# Editing a minibinder against the HD domain of a tRNA methyltransferase

The target is the HD domain of tRNA (cytidine(56)-2'-O)-methyltransferase from Thermoplasma acidophilum.

Target sequence: LIEHVKAVEGLALKIAERCNADKRVIVAGSLLHDIGRTRTNGIDHAVAGAEILRSENIHDSVVSAVERHIGAGITREEAARLGLPEKDYVPETLEEMIVAQADNLFAG

Starting binder: QRRILEAKKKAAEKAMLDFVLEQRHKDLDKVKAAGLTSGRDLARAIISIAKKYWNNMSKWSEKIGNGEPVDFPASQ

Structure prediction before any mutation:
């Protein structure tokens, strides 16, 4: 968990240099993106992470980046098939895309 | 003139990011040394670290955007 955060953060900031992204969201999002793994290691860890962060009053832009970080995103239709709450979990902001991309590139 | 100002702001932002990453590395090492490996206590420790640097970066980014100098503490 902690080792992965350090790797993802560095890559995310390098990507962010090429665009006008809010670096606060990148730094917080990369640190917190796998926080849900303190409760679960399944496909639902992004949703679990968002729940944890909402209970801790973390800024919505960071919560959204965490909730939407899996792969290229999870559509509402895919969420239904996976047993997740039925909504879109697709990166929408530049910051959300950067966090998700850095995680995907590092995770392999 | 504009290019020079933008270069100064970009350099200050990079210095802030380098400082934040170094300090977060130290904070995370303390979490590992405390033996926090899973569960609620680990989550709260990591969230506390995130809130600290969110607040710091918000303040420092505002100063950088205003062209004000920002001093980063050399130590804890």
């Amino acid at each position: 968990l902690i080792e992965h955060v350090k790797a993802v953060e560095g890559l995310a900031l390098k990507i962010a240099e090429r665009c006008n992204a809010d670096k606060r969201v990148i730094v917080a999002g990369s640190l917190l993106h796998d926080i849900g793994r303190t409760r679960t290691n399944g496909i639902d860890h992004a949703v679990a992470g968002a729940e944890i962060l909402r209970s801790e009053n973390i800024h919505d832009s960071v919560v959204s980046a965490v909730e939407r970080h899996i792969g290229a995103g999870i559509t509402r239709e895919e969420a239904a098939r996976l047993g997740l709450p039925e909504k879109d979990y697709v990166p929408e902001t530049l910051e959300e895309m950067i966090v998700a991309q850095a995680d995907n590139l590092f995770a392999g | 003139q504009r290019r020079i100002l933008e270069a100064k702001k970009k350099a200050a932002e990079k210095a802030m990011l380098d400082f934040v990453l170094e300090q977060r590395h130290k904070d995370l090492d303390k979490v590992k040394a405390a033996g926090l490996t899973s569960g609620r206590d680990l989550a709260r420790a990591i969230i506390s670290i995130a809130k600290k640097y969110w607040n710091n970066m918000s303040k420092w980014s505002e100063k950088i955007g205003n062209g004000e100098p920002v001093d980063f503490p050399a130590s804890q």

All structures and binding effects described here are computed, not measured.

## p.Leu28Trp + p.Gly39Ser + p.Ile46Gln

What happens when helix 1 gains bulk and helix 2 gains polarity?

Predicted binding is essentially unchanged, so the starting binder remains the working design. Trp28 keeps leucine's contacts with target Ile2 and Leu31 and adds Lys6, while Ser39 meets target Thr38. Gln46 trades packing against target Leu1 and Leu31 for a hydrogen bond to the Leu31 backbone. Gains and losses may cancel.

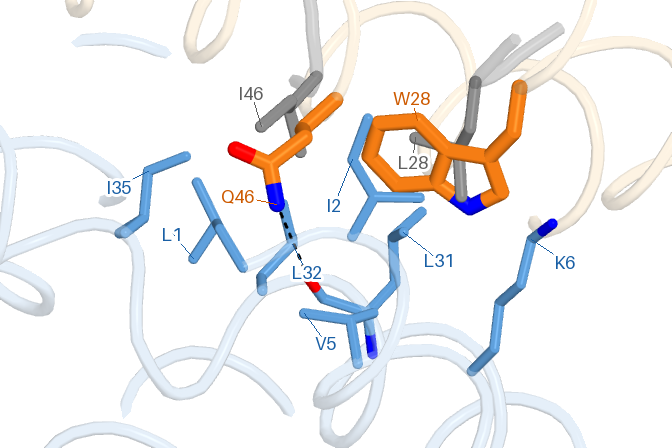
Edits p.Ile46Gln and p.Leu28Trp near target Ile2, Leu31 and Ile35, with old side chains gray, new ones orange and target residues blue. In every panel, a dashed line is a polar contact in that particular model; only those that persist from model to model count as bonds in the text.

## p.Leu21Glu + p.Lys32Glu + p.Trp54Phe

How do two glutamates and a smaller ring fare?

They are predicted to be tolerated, but are not kept. Position 21 lets go of target Glu9 and Leu13, and Glu32 puts a like charge beside target Glu3, formerly a salt-bridge partner. Phe54 retains target Arg24, His59 and Val62 but loses Val25. The lost contacts appear dispensable here.

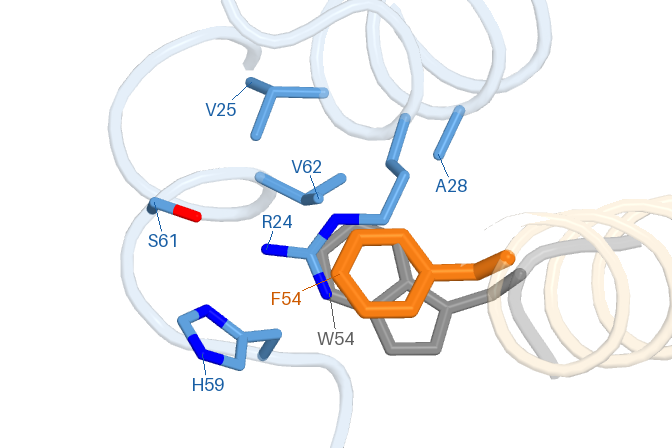
Edit p.Trp54Phe among target Arg24, Val25, His59 and Val62.

## p.Glu13Lys + p.Leu17Trp + p.Val20Ile

What follows from a charge reversal and two larger side chains in helix 1?

This mutant is expected to hurt and is dropped. Lys13 cannot keep glutamate's salt bridge to target Lys23. Trp17 extends from target Lys23 to Val27, while Ile20 has no stable partner. The reversed charge may contribute, but no edit is tested alone.

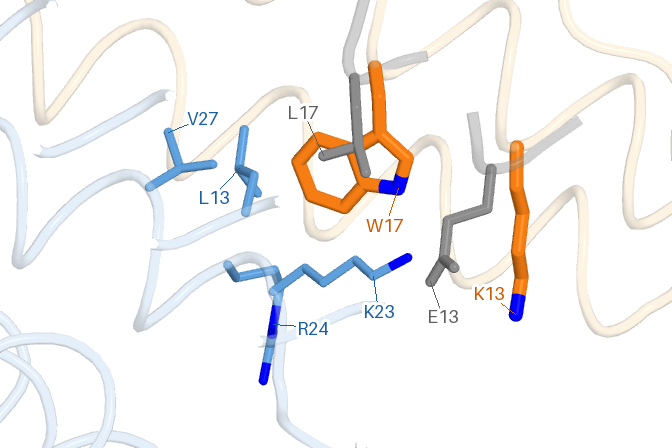
Edits p.Leu17Trp and p.Glu13Lys beside target Lys23 and Val27.

## p.Gly39Gln + p.Ile47Val + p.Ile49Leu

Does reshaping these helix 2 residues matter?

Predicted binding stays about level, and the working design stands. Gln39 rests against target Thr38, Val47 exchanges target Leu53 for Ile35, and Leu49 only grazes target Leu31. Both isoleucine replacements remain aliphatic, which may explain the tolerance.

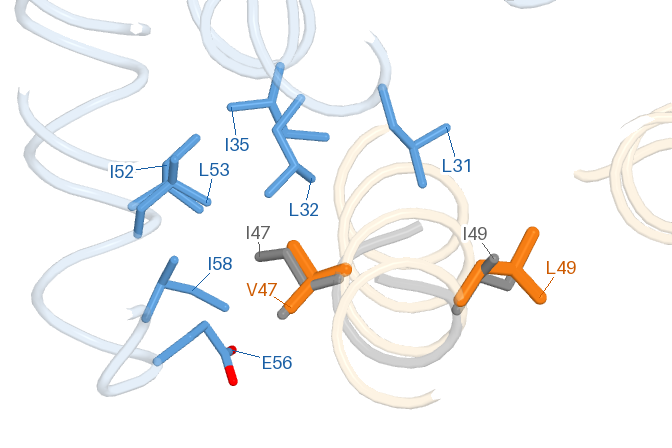
Edits p.Ile47Val and p.Ile49Leu near target Leu31, Ile35 and Leu53.

## p.Glu13Tyr + p.Lys32Tyr + p.Met57Tyr

What do three tyrosines spread across both helices do?

They are predicted to be tolerated, without being adopted. The salt bridges to target Lys23 and Glu3 disappear, and Tyr57 keeps only target Arg24 of methionine's partners. Tyr32 lies against target Leu1 and Ile2, nonpolar contact that may compensate.

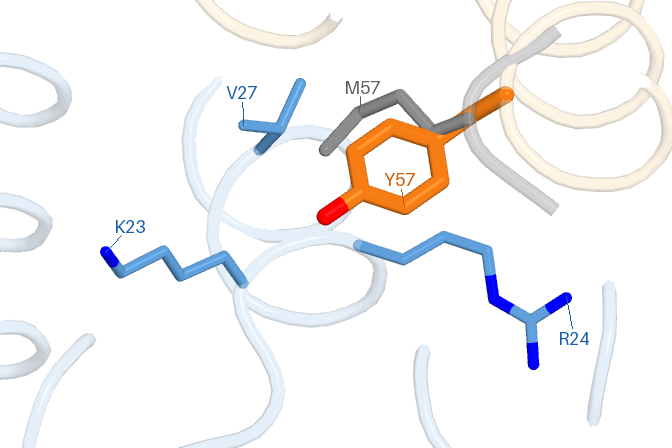
Edit p.Met57Tyr beside target Lys23, Arg24 and Val27.

## p.Gly39Ile + p.Met57Gln + p.Ser58Trp

How does the binder respond to these edits along helix 2?

Predicted binding is greatly reduced, and the mutant is discarded. Ile39 meets target Thr38, but Gln57 loses target Lys23 and Val27, and Trp58 replaces serine's hydrogen bond to target Arg24 with packing. Similar losses at 57 are tolerated in the previous mutant, so suspicion falls on bulky Trp58.

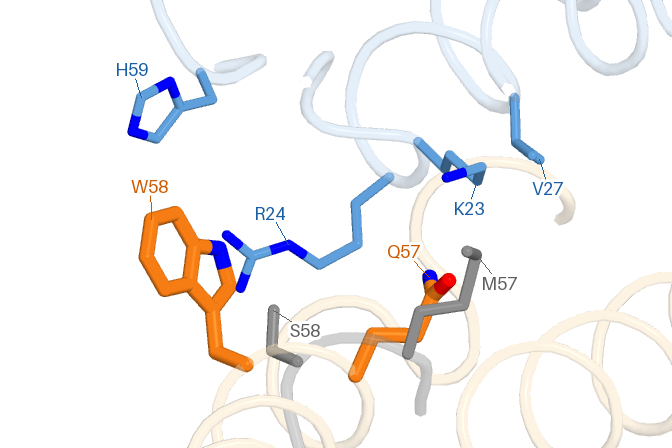
Edits p.Met57Gln and p.Ser58Trp around target Arg24 and Val27.

## p.His25Tyr + p.Leu28Val + p.Ala50Trp

What comes of resizing three interface residues?

The combination is predicted to be severely damaging and is not kept. Beforehand, His25 touches target Lys6, Leu28 touches target Ile2 and Leu31, and Ala50 in helix 2 touches target Leu32. The mutant cannot be placed reliably, so its contacts are unknown. Tryptophan may simply not fit alanine's space.

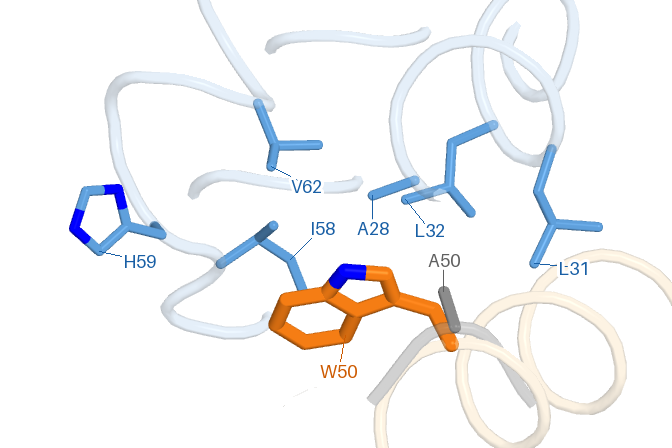
Edit p.Ala50Trp near target Ala28, Leu31 and Leu32.

## p.Lys26Ser + p.Gly39Thr + p.Asn56Arg

Do polar edits at positions with little target contact register?

Predicted binding is about the same, so the edits are left behind. Thr39 in helix 2 hydrogen-bonds to the backbone of target Thr38, which glycine only brushes, while binder Leu42 loses that residue. Positions 26 and 56 have no lasting contact before or after.

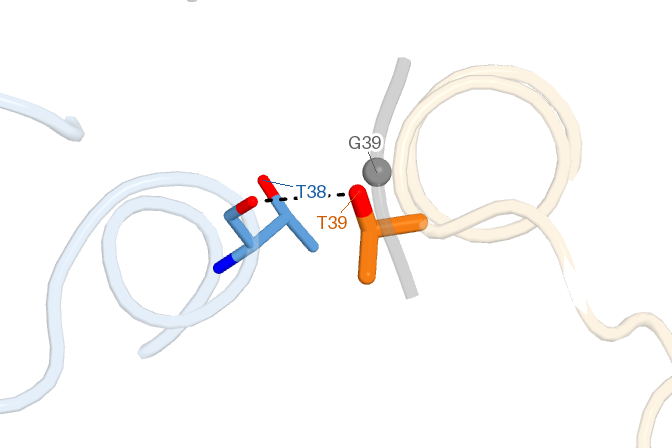
Edit p.Gly39Thr beside target Thr38.

## p.Glu6Ser + p.Thr37Ser + p.Trp54Phe + p.Pro73Glu

What if phenylalanine at 54 comes with three edits outside the interface?

This set is expected to help slightly and becomes the working design. Phe54 again holds target Arg24, His59 and Val62 without Val25, and binder Ala50 gains target Leu31. Ser6 in helix 1 and loop residues Ser37 and Glu73 have no stable target partners. The contacts do not clearly explain the gain.

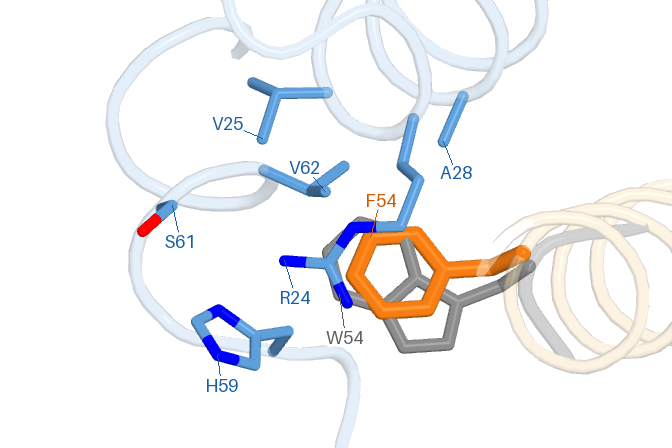
Edit p.Trp54Phe with target Arg24, His59 and Val62.

## p.Leu17Glu + p.Leu21His + p.Ile47Trp

What happens when an acid and two rings replace aliphatic residues?

Predicted binding is reduced, and the working design stays. Glu17 forms a salt bridge with target Lys23 as binder Glu13 loses its own, and His21 disengages. Trp47 gives up target Ile35, Leu53 and Glu56, keeping Ile58 and adding Ala28. The binder shifts position, perhaps to accommodate the large ring.

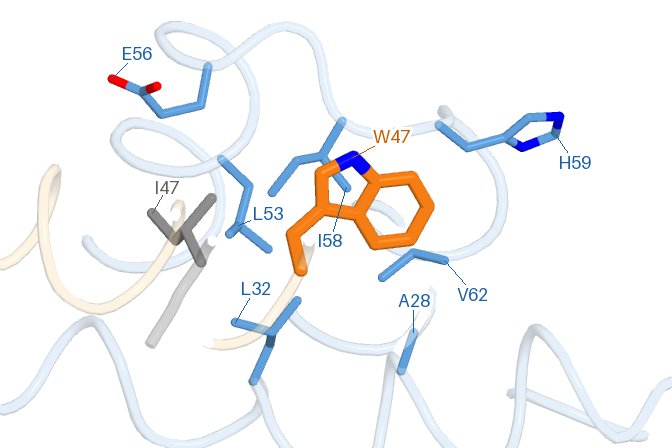
Edit p.Ile47Trp among target Ala28, Leu53, Glu56 and Ile58.

## p.Arg24Phe + p.Lys32Met + p.Ile47Asn

How does removing two helix 1 charges combine with a polar residue at 47?

The mutant is expected to hurt badly and is set aside. In the working design, binder Arg24 pairs with target Glu9, Lys32 skims target Ile2, and Ile47 nestles among target Ile35, Leu53 and Ile58. No dependable arrangement emerges for the mutant, though asparagine plausibly suits that hydrophobic patch poorly.

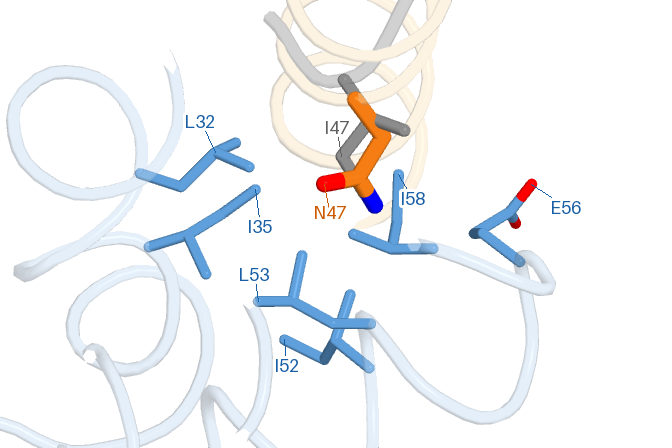
Edit p.Ile47Asn near target Ile35, Leu53 and Ile58.

## p.Leu21Asn + p.Arg24Val + p.His25Ala

What is the effect of shrinking three neighbors on helix 1?

Predicted binding is greatly improved, making this the working design. Asn21 only grazes target Glu9, Gly10 and Leu13. Val24 touches target Glu9 and Leu31 without arginine's salt bridge, and Ala25 keeps target Lys6 but loses a hydrogen bond to Glu9. Binder Leu17 and Val20 now reach target Leu13 and Val27, respectively, suggesting that less bulk lets the helix settle better.

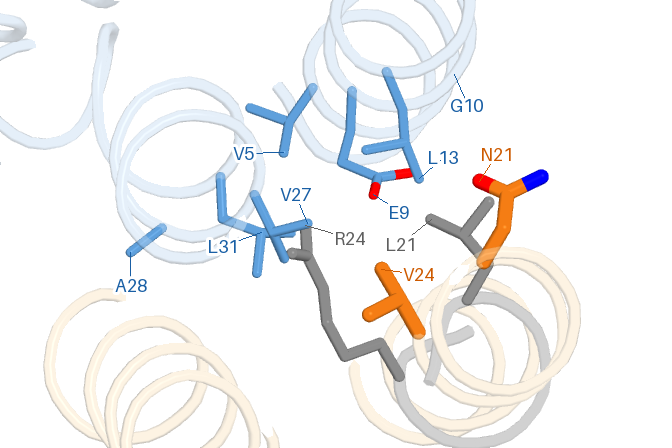
Edits p.Arg24Val and p.Leu21Asn facing target Glu9, Leu13 and Leu31.

## p.Asn21Glu + p.Val24Ser + p.Ala25His

What if all three of those positions are polar?

The edits are predicted to be slightly advantageous and are carried forward. Glu21 leans on target Leu13, Ser24 and His25 both hydrogen-bond to target Glu9, and His25 also bonds to the backbone of target Lys6. Serine may satisfy the carboxylate without arginine's bulk.

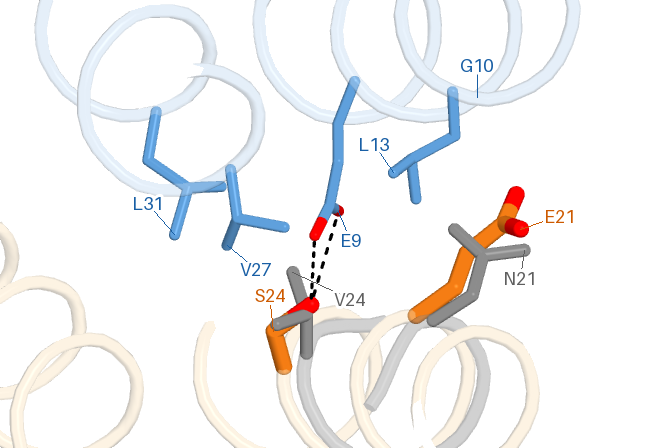
Edits p.Val24Ser and p.Asn21Glu beside target Glu9 and Leu13.

## p.His25Glu + p.Ala50Leu + p.Met57Tyr

How does an acid at 25 fare alongside larger helix 2 residues?

Predicted binding is sharply reduced, so the edits are dropped. Glu25 loses histidine's hydrogen bonds and brings negative charge near target Glu9. Leu50 keeps target Ala28 and Leu32 but loses Leu31, and Tyr57 loses target Val27. Repulsion at 25 and crowding at 50 are both plausible causes.

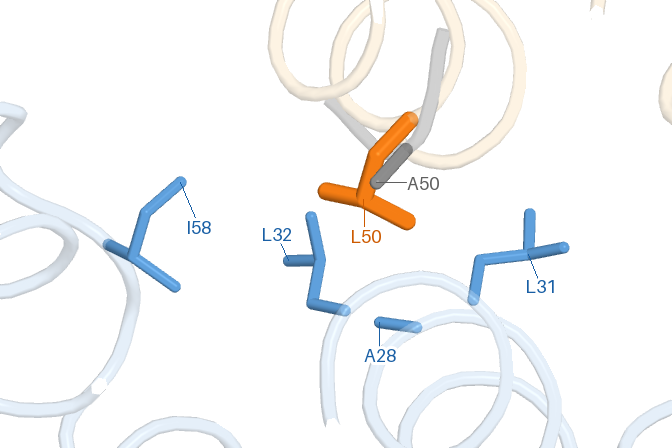
Edit p.Ala50Leu against target Ala28, Leu31 and Leu32.

## p.Glu21Leu + p.Ser24Thr + p.Phe54Trp + p.Asn56Leu

What does extra nonpolar surface on both helices bring?

It is expected to hurt here and is not retained. Leu21 adds target Glu9 and Gly10, Thr24 keeps the bond to target Glu9 and adds Leu31, and Trp54 regains target Val25. Position 56 remains unengaged. However, binder Ile47 loses target Leu32, and binder Ala50 loses target Ala28 and Leu31, so helix 2 may sit less snugly.

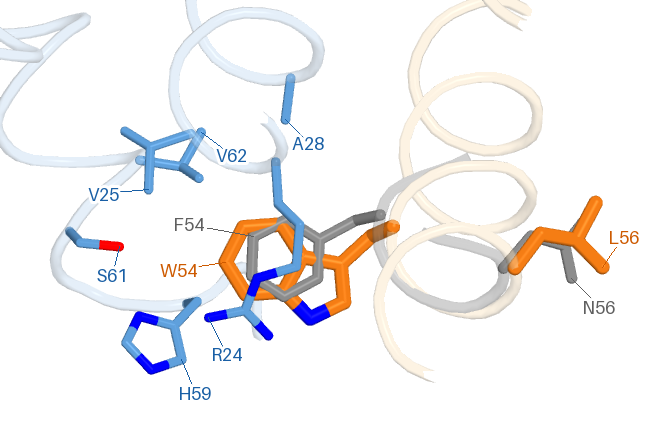
Edits p.Phe54Trp and p.Asn56Leu with target Arg24, Val25 and His59.

## p.Lys51Leu + p.Met57Glu + p.Ser58Tyr

What results from rearranging charge and bulk along helix 2?

This mutant is predicted to be damaging, leaving the working design in place. Leu51 keeps target Ile58 but forfeits lysine's salt bridge and hydrogen bond to Glu56. Glu57 bonds to the backbone of target Arg24, while Tyr58 loses serine's hydrogen bond to that residue. The polar losses may outweigh the gain.

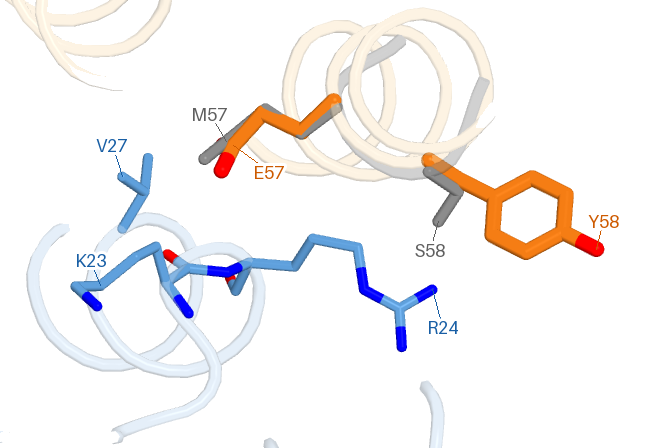
Edits p.Met57Glu and p.Ser58Tyr near target Lys23, Arg24 and Val27.

## p.Lys14His + p.His25Ile + p.Ala50Ile

How do a histidine and two isoleucines perform?

Predicted binding is reduced, and none is kept. His14 in helix 1 loses lysine's salt bridge to target Glu17, and Ile25 touches target Lys6 without histidine's hydrogen bonds. Ile50 keeps alanine's partners, yet every mutant enlarging this position fares worse, hinting at limited room.

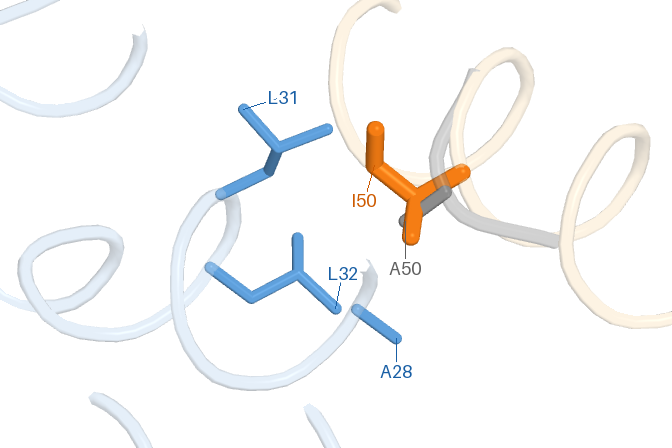
Edit p.Ala50Ile among target Ala28, Leu31 and Leu32.

## p.His25Thr + p.Asp29Gln + p.Leu42Tyr

What about two neutral polar residues in helix 1 and a ring in helix 2?

They are predicted to be tolerated, and the working design is unaltered. Thr25 keeps target Lys6 but lacks histidine's hydrogen bonds, suggesting these are dispensable. Gln29 sheds both a salt bridge to target Lys6 and a like-charge approach to Glu3. Tyr42 adds target Ile2 to Leu1 and Thr38.

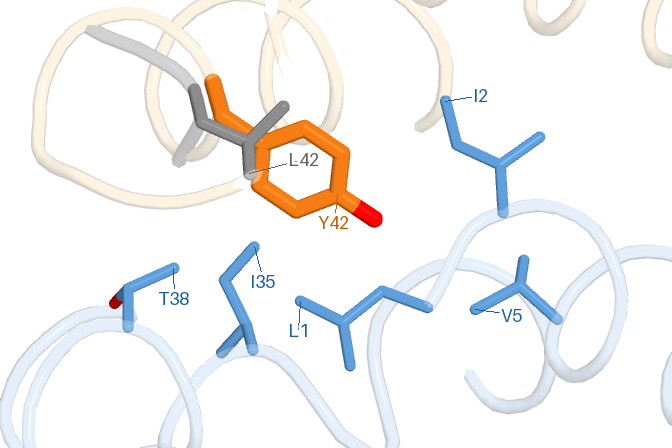
Edit p.Leu42Tyr beside target Leu1, Ile2 and Thr38.

## The resulting design

The best design carries p.Glu6Ser + p.Leu21Glu + p.Arg24Ser + p.Thr37Ser + p.Trp54Phe + p.Pro73Glu. Its predicted binding is greatly improved over the start, and its interface is modelled with confidence.

Final sequence: QRRILSAKKKAAEKAMLDFVEEQSHKDLDKVKAAGLSSGRDLARAIISIAKKYFNNMSKWSEKIGNGEPVDFEASQ

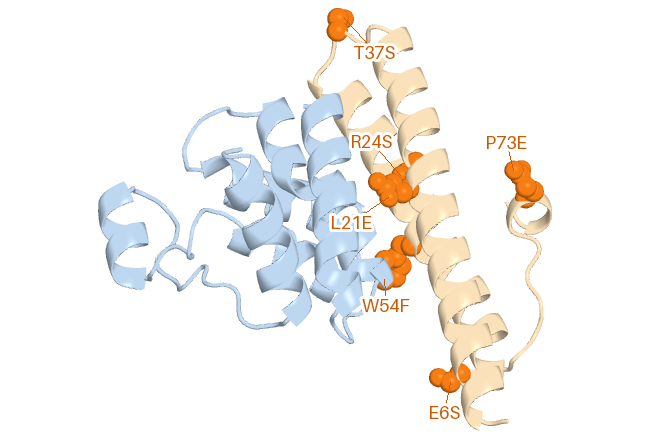
The final complex, with the target pale blue, the binder pale orange and side chains that differ from the start as orange spheres.

## What this target wants

Because the edits come in groups, preferences at single positions are inferences. On helix 1, the predictions favor a compact residue at 24, with Ser24 and His25 hydrogen-bonding to target Glu9. Nonpolar Leu17, Val20 and Leu28 cover target Leu13, Val27 and Ile2, respectively, while binder Glu13 and Lys14 pair with target Lys23 and Glu17.

On helix 2, they favor tiny Ala50 against target Ala28, Leu31 and Leu32, a branched aliphatic residue at 47 near target Ile35, and phenylalanine at 54 by target His59 and Val62. Binder Leu42, Ala43, Ile46 and Met57 extend the packing, with Lys51 bonding to target Glu56 and Ser58 to target Arg24.

The predictions argue against enlarging binder positions 50 or 58, placing tryptophan or asparagine at 47, putting bulk at 24, or replacing Leu17 or Lys51. Extra contacts at an edited residue are not enough, so check what the rest of the interface gives up.